The patch of target this nanobody covers is built mostly from helices, with Cys12, Leu15, Leu16, His19, Lys31, Val34, Arg35, Asp38, Phe41, Ala42, Thr45 and Arg46 facing the binder. Beside them lie a short strand, Val5 to Pro7, and the loop before it, Pro2 to Val4. So it is a greasy surface ringed by positive charge, with Asp38 as its one acid. The target is a bacterial plasmid stabilization system protein, possibly a single domain of it.

Target: MPAVVRPTSAACADLLAAHDWYEHQSPGLGKDFVRMADAAFAGITRQPLLFPPVHRGLRRVLLRRFPYAVYYRVDDDAIRVIAVLHTAMDLGRLGER

Starting binder: QVQLVESGGGSVQAGGSLRLSCAASGTSSGIYSMGWFRQAPGKEREGVAALRILSETTYYADSVKGRFTVSLDNAKNTVYLQMNSLKPEDTALYYCAAGVAYAGDPFLPGDYDYWGQGTQVTVSA

This is the structural model for those sequences.
């Protein structure tokens, strides 16, 4: 079966916050941000193990155009996106998720 | 919880058009995907069209590309499926679905958390 990418509620909140922030900077920019995140999710679905884990099974993919990363775990039958965060943010915040 | 109510189904001759509506009510937090599925008698449910809410990215099954258009009215929390150039093969019960997650494949029914009761579309030769 194809792997399913399912963002957690926290990751969905990350997407919304970033979308709203970029949309406030310029109309349409929030939509562009989410489109780059969608592209990252599609890439993760195609090759979930392409990049090695960065910490305790957690993997990371950078977005195109935006200084954000998608953090995810690969389970036996699902891919869980646990965060979409600015690349400058402290990885310690991921331990709370 | 979210309730989805489909409307706009009916009977039409081949070549005709119909517009389906899916109104969402209840809590709006966390809905990121909306999809249209259909099921003809004796066949498995199949995805028809889908939309990512925030990016407004749209997806279509190959059998409906160029004929069907999915769109969103955020002010009314309503998703539409405009169906043009209808064929007898489009006859089915059409379901609206909503998901709290991004599925890599927008046509996997298991990735959708809320479902409407369906609206019938019948296309005569």
């Amino acid at each position: 079966m194809p792997a399913v990418v399912r963002p957690t509620s926290a990751a969905c909140a990350d997407l919304l916050a970033a979308h709203d922030w970029y949309e406030h900077q310029s109309p349409g920019l929030g939509k562009d941000f989410v489109r780059m995140a969608d592209a990252a999710f599609a890439g993760i679905t195609r090759q979930p193990l392409l990049f090695p884990p960065v910490h305790r099974g957690l993997r990371r993919v950078l977005l195109r155009r935006f200084p954000y990363a998608v953090y995810y775990r690969v389970d036996d039958d699902a891919i869980r996106v646990i965060a979409v965060l600015h690349t400058a943010m402290d990885l310690g915040r991921l331990g709370e998720r | 919880q979210v309730q989805l109510v489909e409307s706009g189904g009916g009977s039409v001759q081949a070549g005709g058009s119909l517009r389906l509506s899916c109104a969402a009510s209840g809590t709006s937090s966390g809905i990121y995907s909306m999809g249209w599925f259909r099921q003809a008698p004796g066949k498995e449910r199949e995805g028809v069209a889908a939309l990512r809410i925030l990016s407004e990215t749209t997806y279509y099954a190959d059998s409906v590309k160029g004929r069907f258009t999915v769109s969103l009215d955020n002010a009314k929390n309503t998703v539409y499926l405009q169906m043009n150039s209808l064929k007898p093969e489009d006859t089915a019960l059409y379901y609206c679905a909503a998901g709290v997650a991004y599925a890599g494949d927008p046509f996997l029914p298991g990735d959708y958390d809320y479902w409407g009761q369906g609206t019938q579309v019948t296309v005569s030769a």

Everything below is computed: the structures are models, and each verdict on binding is a prediction drawn from a score of the modelled interface, not a measurement. Binder residues are counted straight along the chain, not in an antibody scheme.

**Step 1: positions 54, 102, 108 and 111**

Leu54→Ser + Tyr102→Gly + Leu108→Asp + Asp111→Ala went in together, and the grip of this variant on the target was predicted to loosen. Leu54 sits in the second binding loop (CDR2), the others in the third (CDR3). Neither the starting binder nor the variant settled into a pose worth trusting, so contacts can't explain the result. One plausible inference is that losing two large greasy side chains and an aromatic ring left less to bury. The starting binder stayed the template.

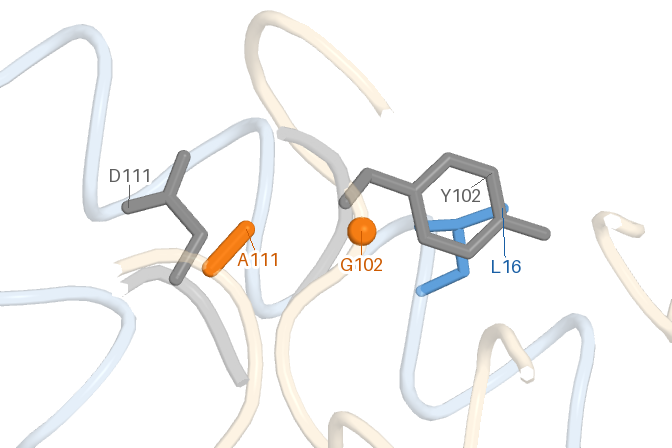
Tyr102→Gly and Asp111→Ala near target Leu16, with the old binder laid onto the new pose; old side chains are gray, new ones orange and target residues blue. In every panel, a dashed line is a polar contact in that particular model; the description keeps to bonds found in a majority of the models.

**Step 2: positions 54 and 104**

Next came Leu54→Ile + Gly104→Pro. Versus the template, this variant was probably an equally good binder. Isoleucine is as greasy as leucine and much the same size, which may be why the CDR2 change cost nothing. Proline at 104, in CDR3, is a stiffer choice than glycine. Again there was no reliable pose to check against, and the template stayed.

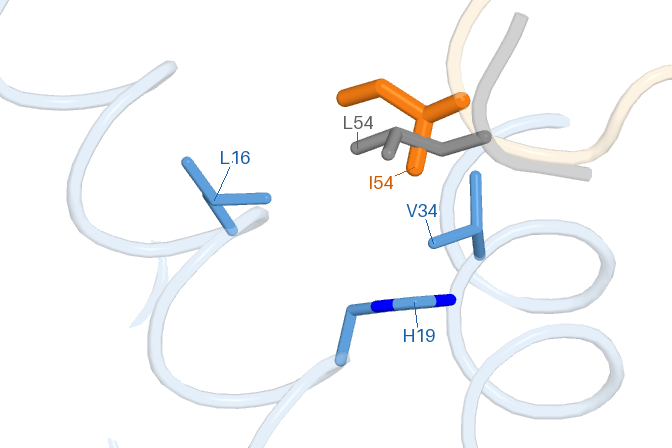
Leu54→Ile with target residues Leu16, His19 and Val34.

**Step 3: position 111**

Introduced into this binder, Asp111→Val was predicted to be a large improvement for binding. It was a lone replacement, so the credit is its own. It swapped a charged CDR3 side chain for a greasy one. The model now gave a usable pose, yet Val111 itself had no steady contact with the target, so the contacts don't explain the size of the gain. The valine variant became the template.

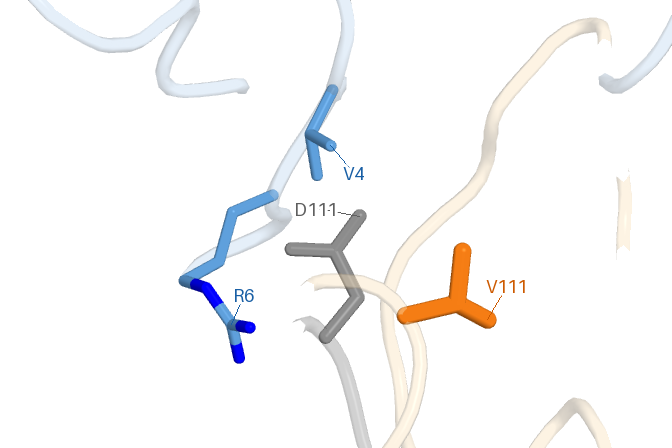
Asp111→Val with target residues Val4 and Arg6.

**Step 4: positions 30, 52, 57 and 100**

In comparison to the template, the binder carrying Gly30→Asp + Arg52→Phe + Thr57→Ser + Val100→Leu showed no predicted change in affinity for the target. In CDR2, Arg52 had formed a salt bridge with target Asp38; Phe52 only lay against that residue. In CDR1, Asp30 gained a hydrogen bond to target Ser9, and the neighbouring Tyr32 let go of Cys12 to hydrogen-bond Asp38 and rest on Phe41. Ser57 did what Thr57 had done, and Leu100 touched the target more lightly than Val100. The likeliest reading is that gains and losses cancelled. The template stayed.

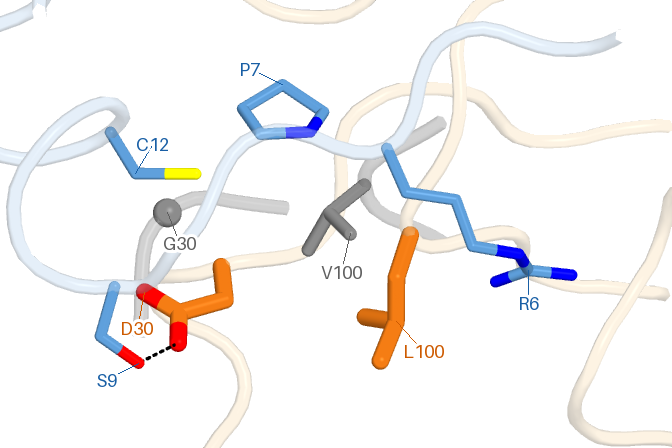
Gly30→Asp and Val100→Leu with target residues Arg6, Pro7, Ser9 and Cys12.

**Step 5: positions 101 and 104**

Entry: Ala101→Gly + Gly104→Glu, binder against the target, a predicted improvement on the template. Both sit in CDR3. Gly104 had only grazed target Ala3, whereas Glu104 lay along Ala42 and Arg46 and formed a salt bridge with Arg46. Gly101 kept only light contact around Val4 to Arg6. Tyr32 now hydrogen-bonded Asp38, while Arg52 lost its salt bridge there. An acid meeting a basic residue probably helped, though the pair was never split. Both replacements were carried forward.

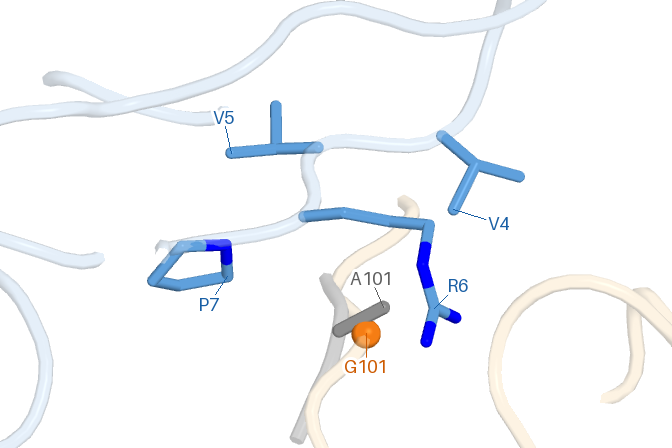
Ala101→Gly with target residues Val4, Val5, Arg6 and Pro7.

**Step 6: positions 102, 108, 111 and 113**

It was Tyr102→Ser + Leu108→Gly + Val111→Ile + Asp113→Arg that was being evaluated, and the resulting binder was predicted to be a far looser binder of the target than the template. In the template, Tyr102 shared a backbone-to-backbone hydrogen bond with target Val5 and nestled against Asp38, Phe41 and Ala42, while Asp113 formed a salt bridge with Arg6. The variant had no dependable pose. Arginine at 113 would set like charges near each other, a likely contributor among four changes. The template stayed.

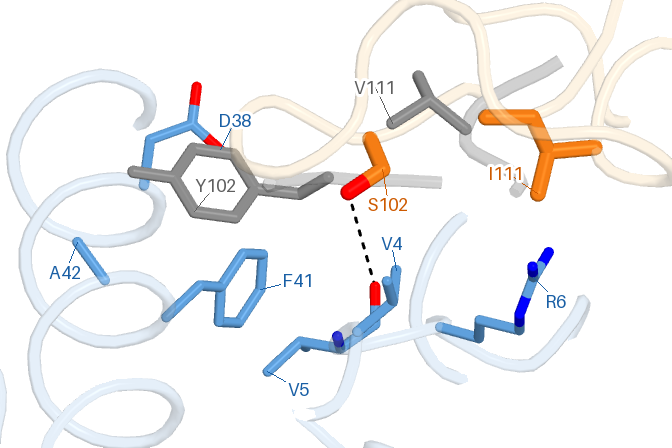
Tyr102→Ser and Val111→Ile with target residues Val4, Val5, Arg6, Asp38, Phe41 and Ala42.

**Step 7: position 52**

The grip of the Arg52→Phe variant on the target was predicted to neither tighten nor loosen. By this stage Arg52 made only slight contact with target Asp38, and Phe52 did the same. With no salt bridge left to lose, the arginine's charge was probably contributing little. Nearby Ser55 lost its contact with Arg35, at no visible cost. The template stayed.

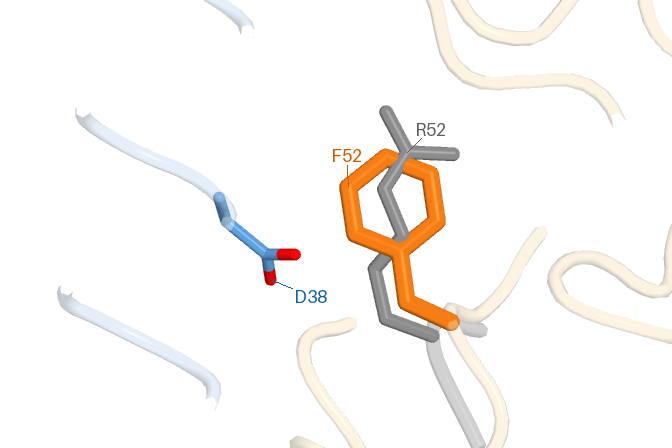
Arg52→Phe with target residue Asp38.

**Step 8: positions 28, 52, 100 and 107**

Versus the template, the variant with Ser28→Thr + Arg52→Phe + Val100→Leu + Phe107→Leu was probably the stronger binder. The direct contacts hardly moved: 28 and 107 had no steady contact before or after, and 52 and 100 still only skimmed the target. Around them, Leu54 reached target Leu15, Tyr102 reached Thr45, and Tyr32 shifted from Leu15 and Asp38 to Pro7. Arg52→Phe alone had changed nothing, so the gain came from the others or from the combination; the contacts don't say which. All four were carried forward.

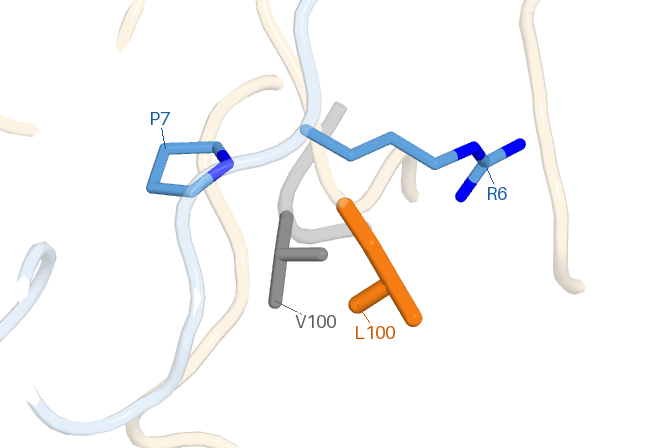
Val100→Leu with target residues Arg6 and Pro7.

**Step 9: positions 100, 102, 104 and 113**

Introduced into this binder, Leu100→Tyr + Tyr102→Ser + Glu104→Arg + Asp113→Glu was predicted to be a large setback for binding. The template's Glu104 paired with target Arg46 and its Asp113 with Arg6. Arg104 would face Arg46 with like charge, a plausible reason for trouble, while Glu113 at least kept its charge. No trustworthy pose came out, so the blame can't be divided. The template stayed.

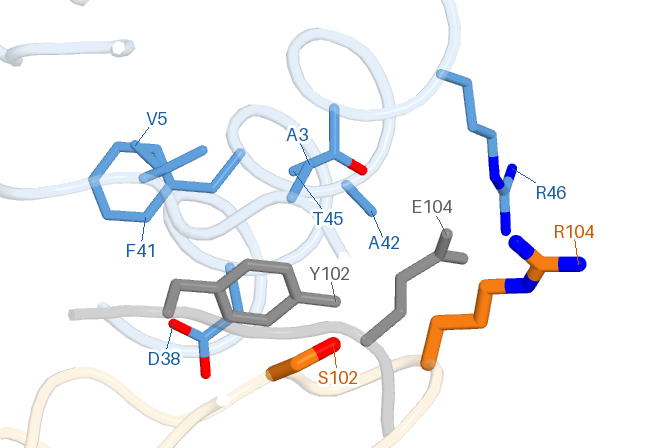
Tyr102→Ser and Glu104→Arg, the variant laid onto the earlier design's pose, with target residues Ala3, Val5, Asp38, Phe41, Ala42, Thr45 and Arg46.

**Step 10: positions 55 and 102**

In comparison to the template, the binder carrying Ser55→Asp + Tyr102→Ser showed a large predicted loss of affinity for the target. Ser55, in CDR2, had hydrogen-bonded Asp38 and, through its backbone, Arg35. Asp55 lost both bonds and put a second negative charge close to Asp38. Ser102 kept the backbone bond to Val5 but touched only Phe41 beyond that, losing Asp38, Ala42 and Thr45. Like charge at one site and a smaller side chain at the other probably both hurt. The template stayed.

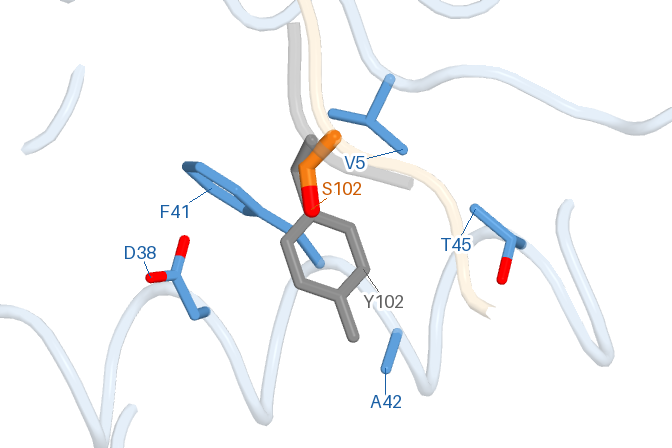
Tyr102→Ser with target residues Val5, Asp38, Phe41, Ala42 and Thr45.

**Step 11: positions 30, 32, 103 and 104**

Entry: Gly30→His + Tyr32→Gly + Ala103→Pro + Glu104→Asp, binder against the target, a large predicted regression from the template. His30 gained a hydrogen bond to target Ser9, and the shorter Asp104 still paired with Arg46. Pro103 touched the same residues as Ala103. Gly32, however, lost Tyr32's contacts with Pro7 and Phe41 and its hydrogen bond to Asp38. Losing that aromatic side chain is a likely cause, though not an isolated one. The template stayed.

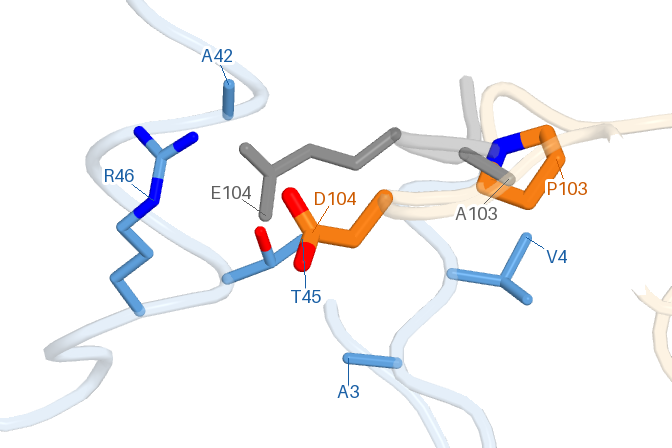
Glu104→Asp and Ala103→Pro with target residues Ala3, Val4, Ala42, Thr45 and Arg46.

**Step 12: positions 32, 55, 100 and 102**

It was Tyr32→Phe + Ser55→Leu + Leu100→Ser + Tyr102→Pro that was being evaluated, and the resulting binder was predicted to be a much looser binder of the target than the template. Phe32 and Leu55 can't make the side-chain hydrogen bonds that Tyr32 and Ser55 had offered Asp38, and Pro102 has no aromatic ring. Those losses may explain the drop, but the variant gave no reliable pose. The template stayed.

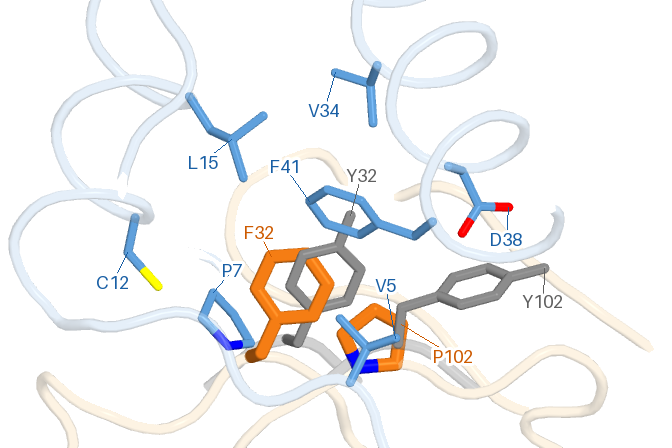
Tyr102→Pro and Tyr32→Phe with target residues Val5, Pro7, Cys12, Leu15, Val34, Asp38 and Phe41.

**Step 13: positions 100, 101, 102 and 104**

The grip of the Leu100→Phe + Gly101→Ile + Tyr102→Phe + Glu104→Leu variant on the target was predicted to loosen greatly. Phe102 held on to Val5, Asp38, Phe41 and Ala42, and Ile101 leaned more firmly on Val4 and Arg6. Leu104 still covered Ala42 and Arg46, but uncharged it could not keep the salt bridge, a probable part of the cost. Leu108 and Val111 also came away from Pro2. The template stayed.

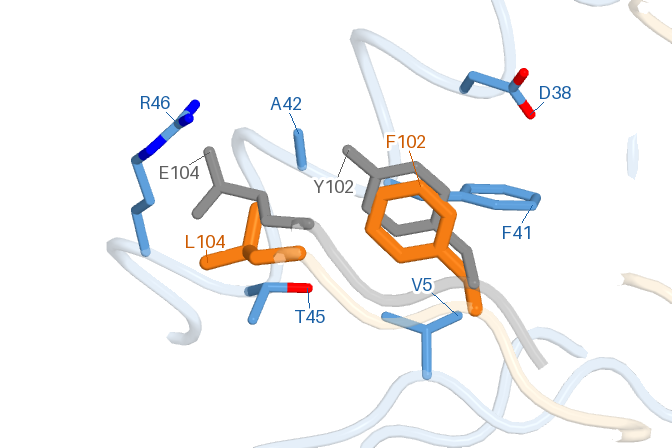
Tyr102→Phe and Glu104→Leu with target residues Val5, Asp38, Phe41, Ala42, Thr45 and Arg46.

**Step 14: position 56**

Versus the template, the Glu56→Gly variant was probably an equally good binder. Glu56, in CDR2, had formed a salt bridge with target Lys31, and Gly56 had no steady contact at all. As a lone replacement, this suggests that the charge pair added little to the predicted binding. The template stayed.

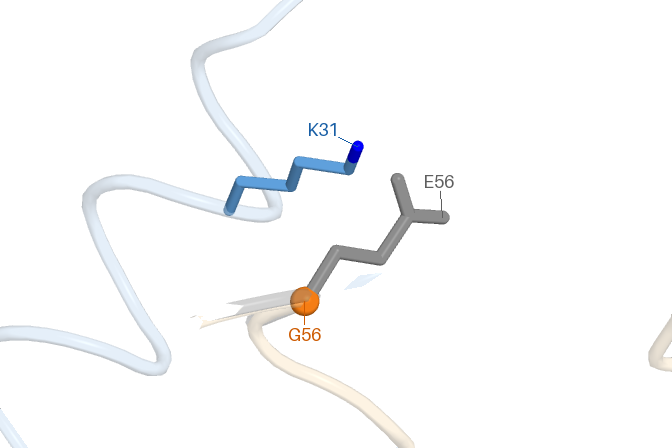
Glu56→Gly with target residue Lys31.

**Step 15: positions 30, 55, 100 and 102**

Introduced into this binder, Gly30→Ala + Ser55→Gly + Leu100→Tyr + Tyr102→Arg was predicted to be a large setback for binding. Arg102 kept the backbone bond to Val5 and even gained a salt bridge with Asp38. Gly55, though, lost every steady contact Ser55 had made, including its hydrogen bonds to Arg35 and Asp38. Losing that small polar side chain probably contributed. Tyr100 still made only light contact. The template stayed.

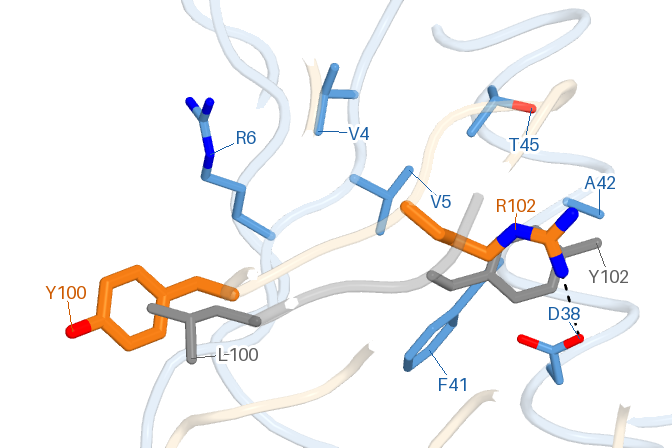
Tyr102→Arg and Leu100→Tyr with target residues Val4, Val5, Arg6, Asp38, Phe41, Ala42 and Thr45.

**Step 16: positions 56, 57, 102 and 104**

In comparison to the template, the binder carrying Glu56→Ile + Thr57→Asn + Tyr102→Arg + Glu104→Phe showed a large predicted loss of affinity for the target. Asn57 gained a hydrogen bond to Arg35, and Arg102 again paired with Asp38. Phe104 lay over Ala42 and Arg46 but lacked the charge to pair with Arg46, which probably counted against it. Ser55 also lost its hydrogen bond to Asp38. The template stayed.

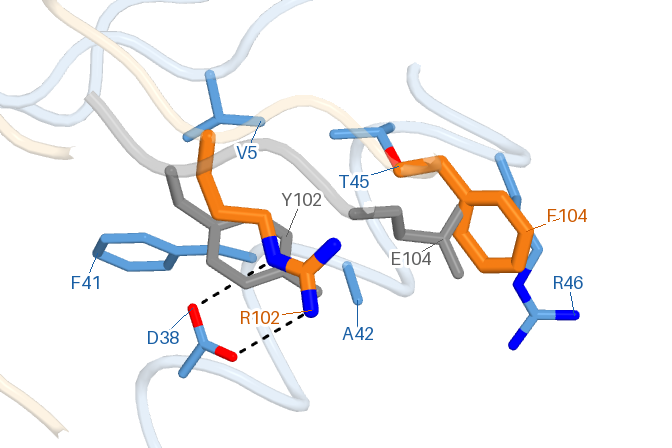
Tyr102→Arg and Glu104→Phe with target residues Val5, Asp38, Phe41, Ala42, Thr45 and Arg46.

**Step 17: positions 56 and 108**

Entry: Glu56→Tyr + Leu108→Ile, binder against the target, no predicted change from the template. Tyr56 still rested on target Lys31 without the salt bridge, and Ile108 touched Pro2 just as Leu108 had. Swapping one greasy side chain for another of similar size was probably harmless. The template stayed.

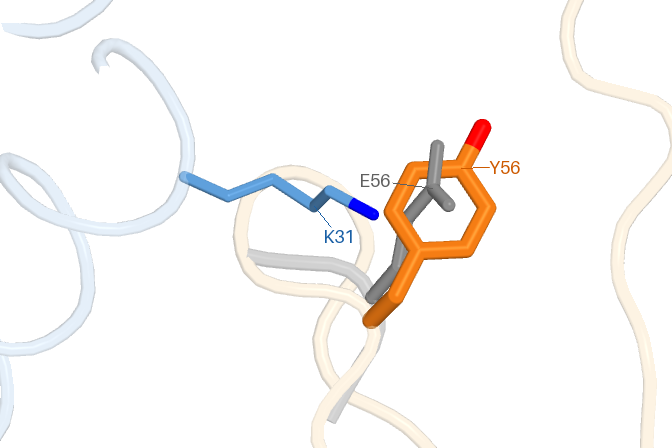
Glu56→Tyr with target residue Lys31.

**The best design and what this target wants**

The best design was therefore the one from step 8, predicted to bind far better than the start. It carries Ser28→Thr, Arg52→Phe, Val100→Leu, Ala101→Gly, Gly104→Glu, Phe107→Leu and Asp111→Val.

Final binder: QVQLVESGGGSVQAGGSLRLSCAASGTTSGIYSMGWFRQAPGKEREGVAALFILSETTYYADSVKGRFTVSLDNAKNTVYLQMNSLKPEDTALYYCAAGLGYAEDPLLPGVYDYWGQGTQVTVSA

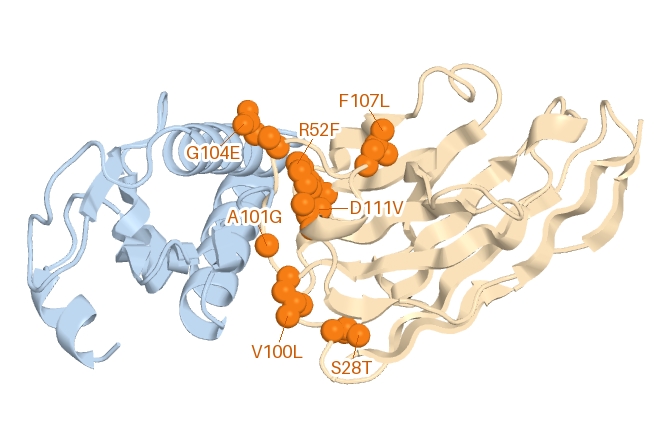
The whole final complex, target pale blue and binder pale orange, with side chains that differ from the start as orange spheres.

The predictions favor a tyrosine at 102, set over Asp38, Phe41, Ala42 and Thr45. Serine, glycine, proline, phenylalanine and arginine there all appeared in losing variants, though always with other changes. Tyr32 looks similar: it combines an aromatic face for Pro7 and Phe41 with a hydrogen bond to Asp38, and both groups that replaced it lost.

Charge should complement the target. Glu104 suits Arg46, and the groups that put arginine, leucine or phenylalanine there lost; so did one with aspartate, which kept the salt bridge, so charge alone may not be enough. Asp113 faces Arg6, and its two replacements also fell in losing groups. Near Asp38, keep a small polar serine at 55 and avoid another acid.

Greasy side chains suit 54, against Leu15, Leu16 and Val34, and 108 and 111, near Pro2 and Val4. Valine at 111 has the firmest support, since it was tested alone. Positions 52 and 56 look forgiving: each took a lone replacement without predicted loss, which makes them sensible places to vary when something else needs fixing.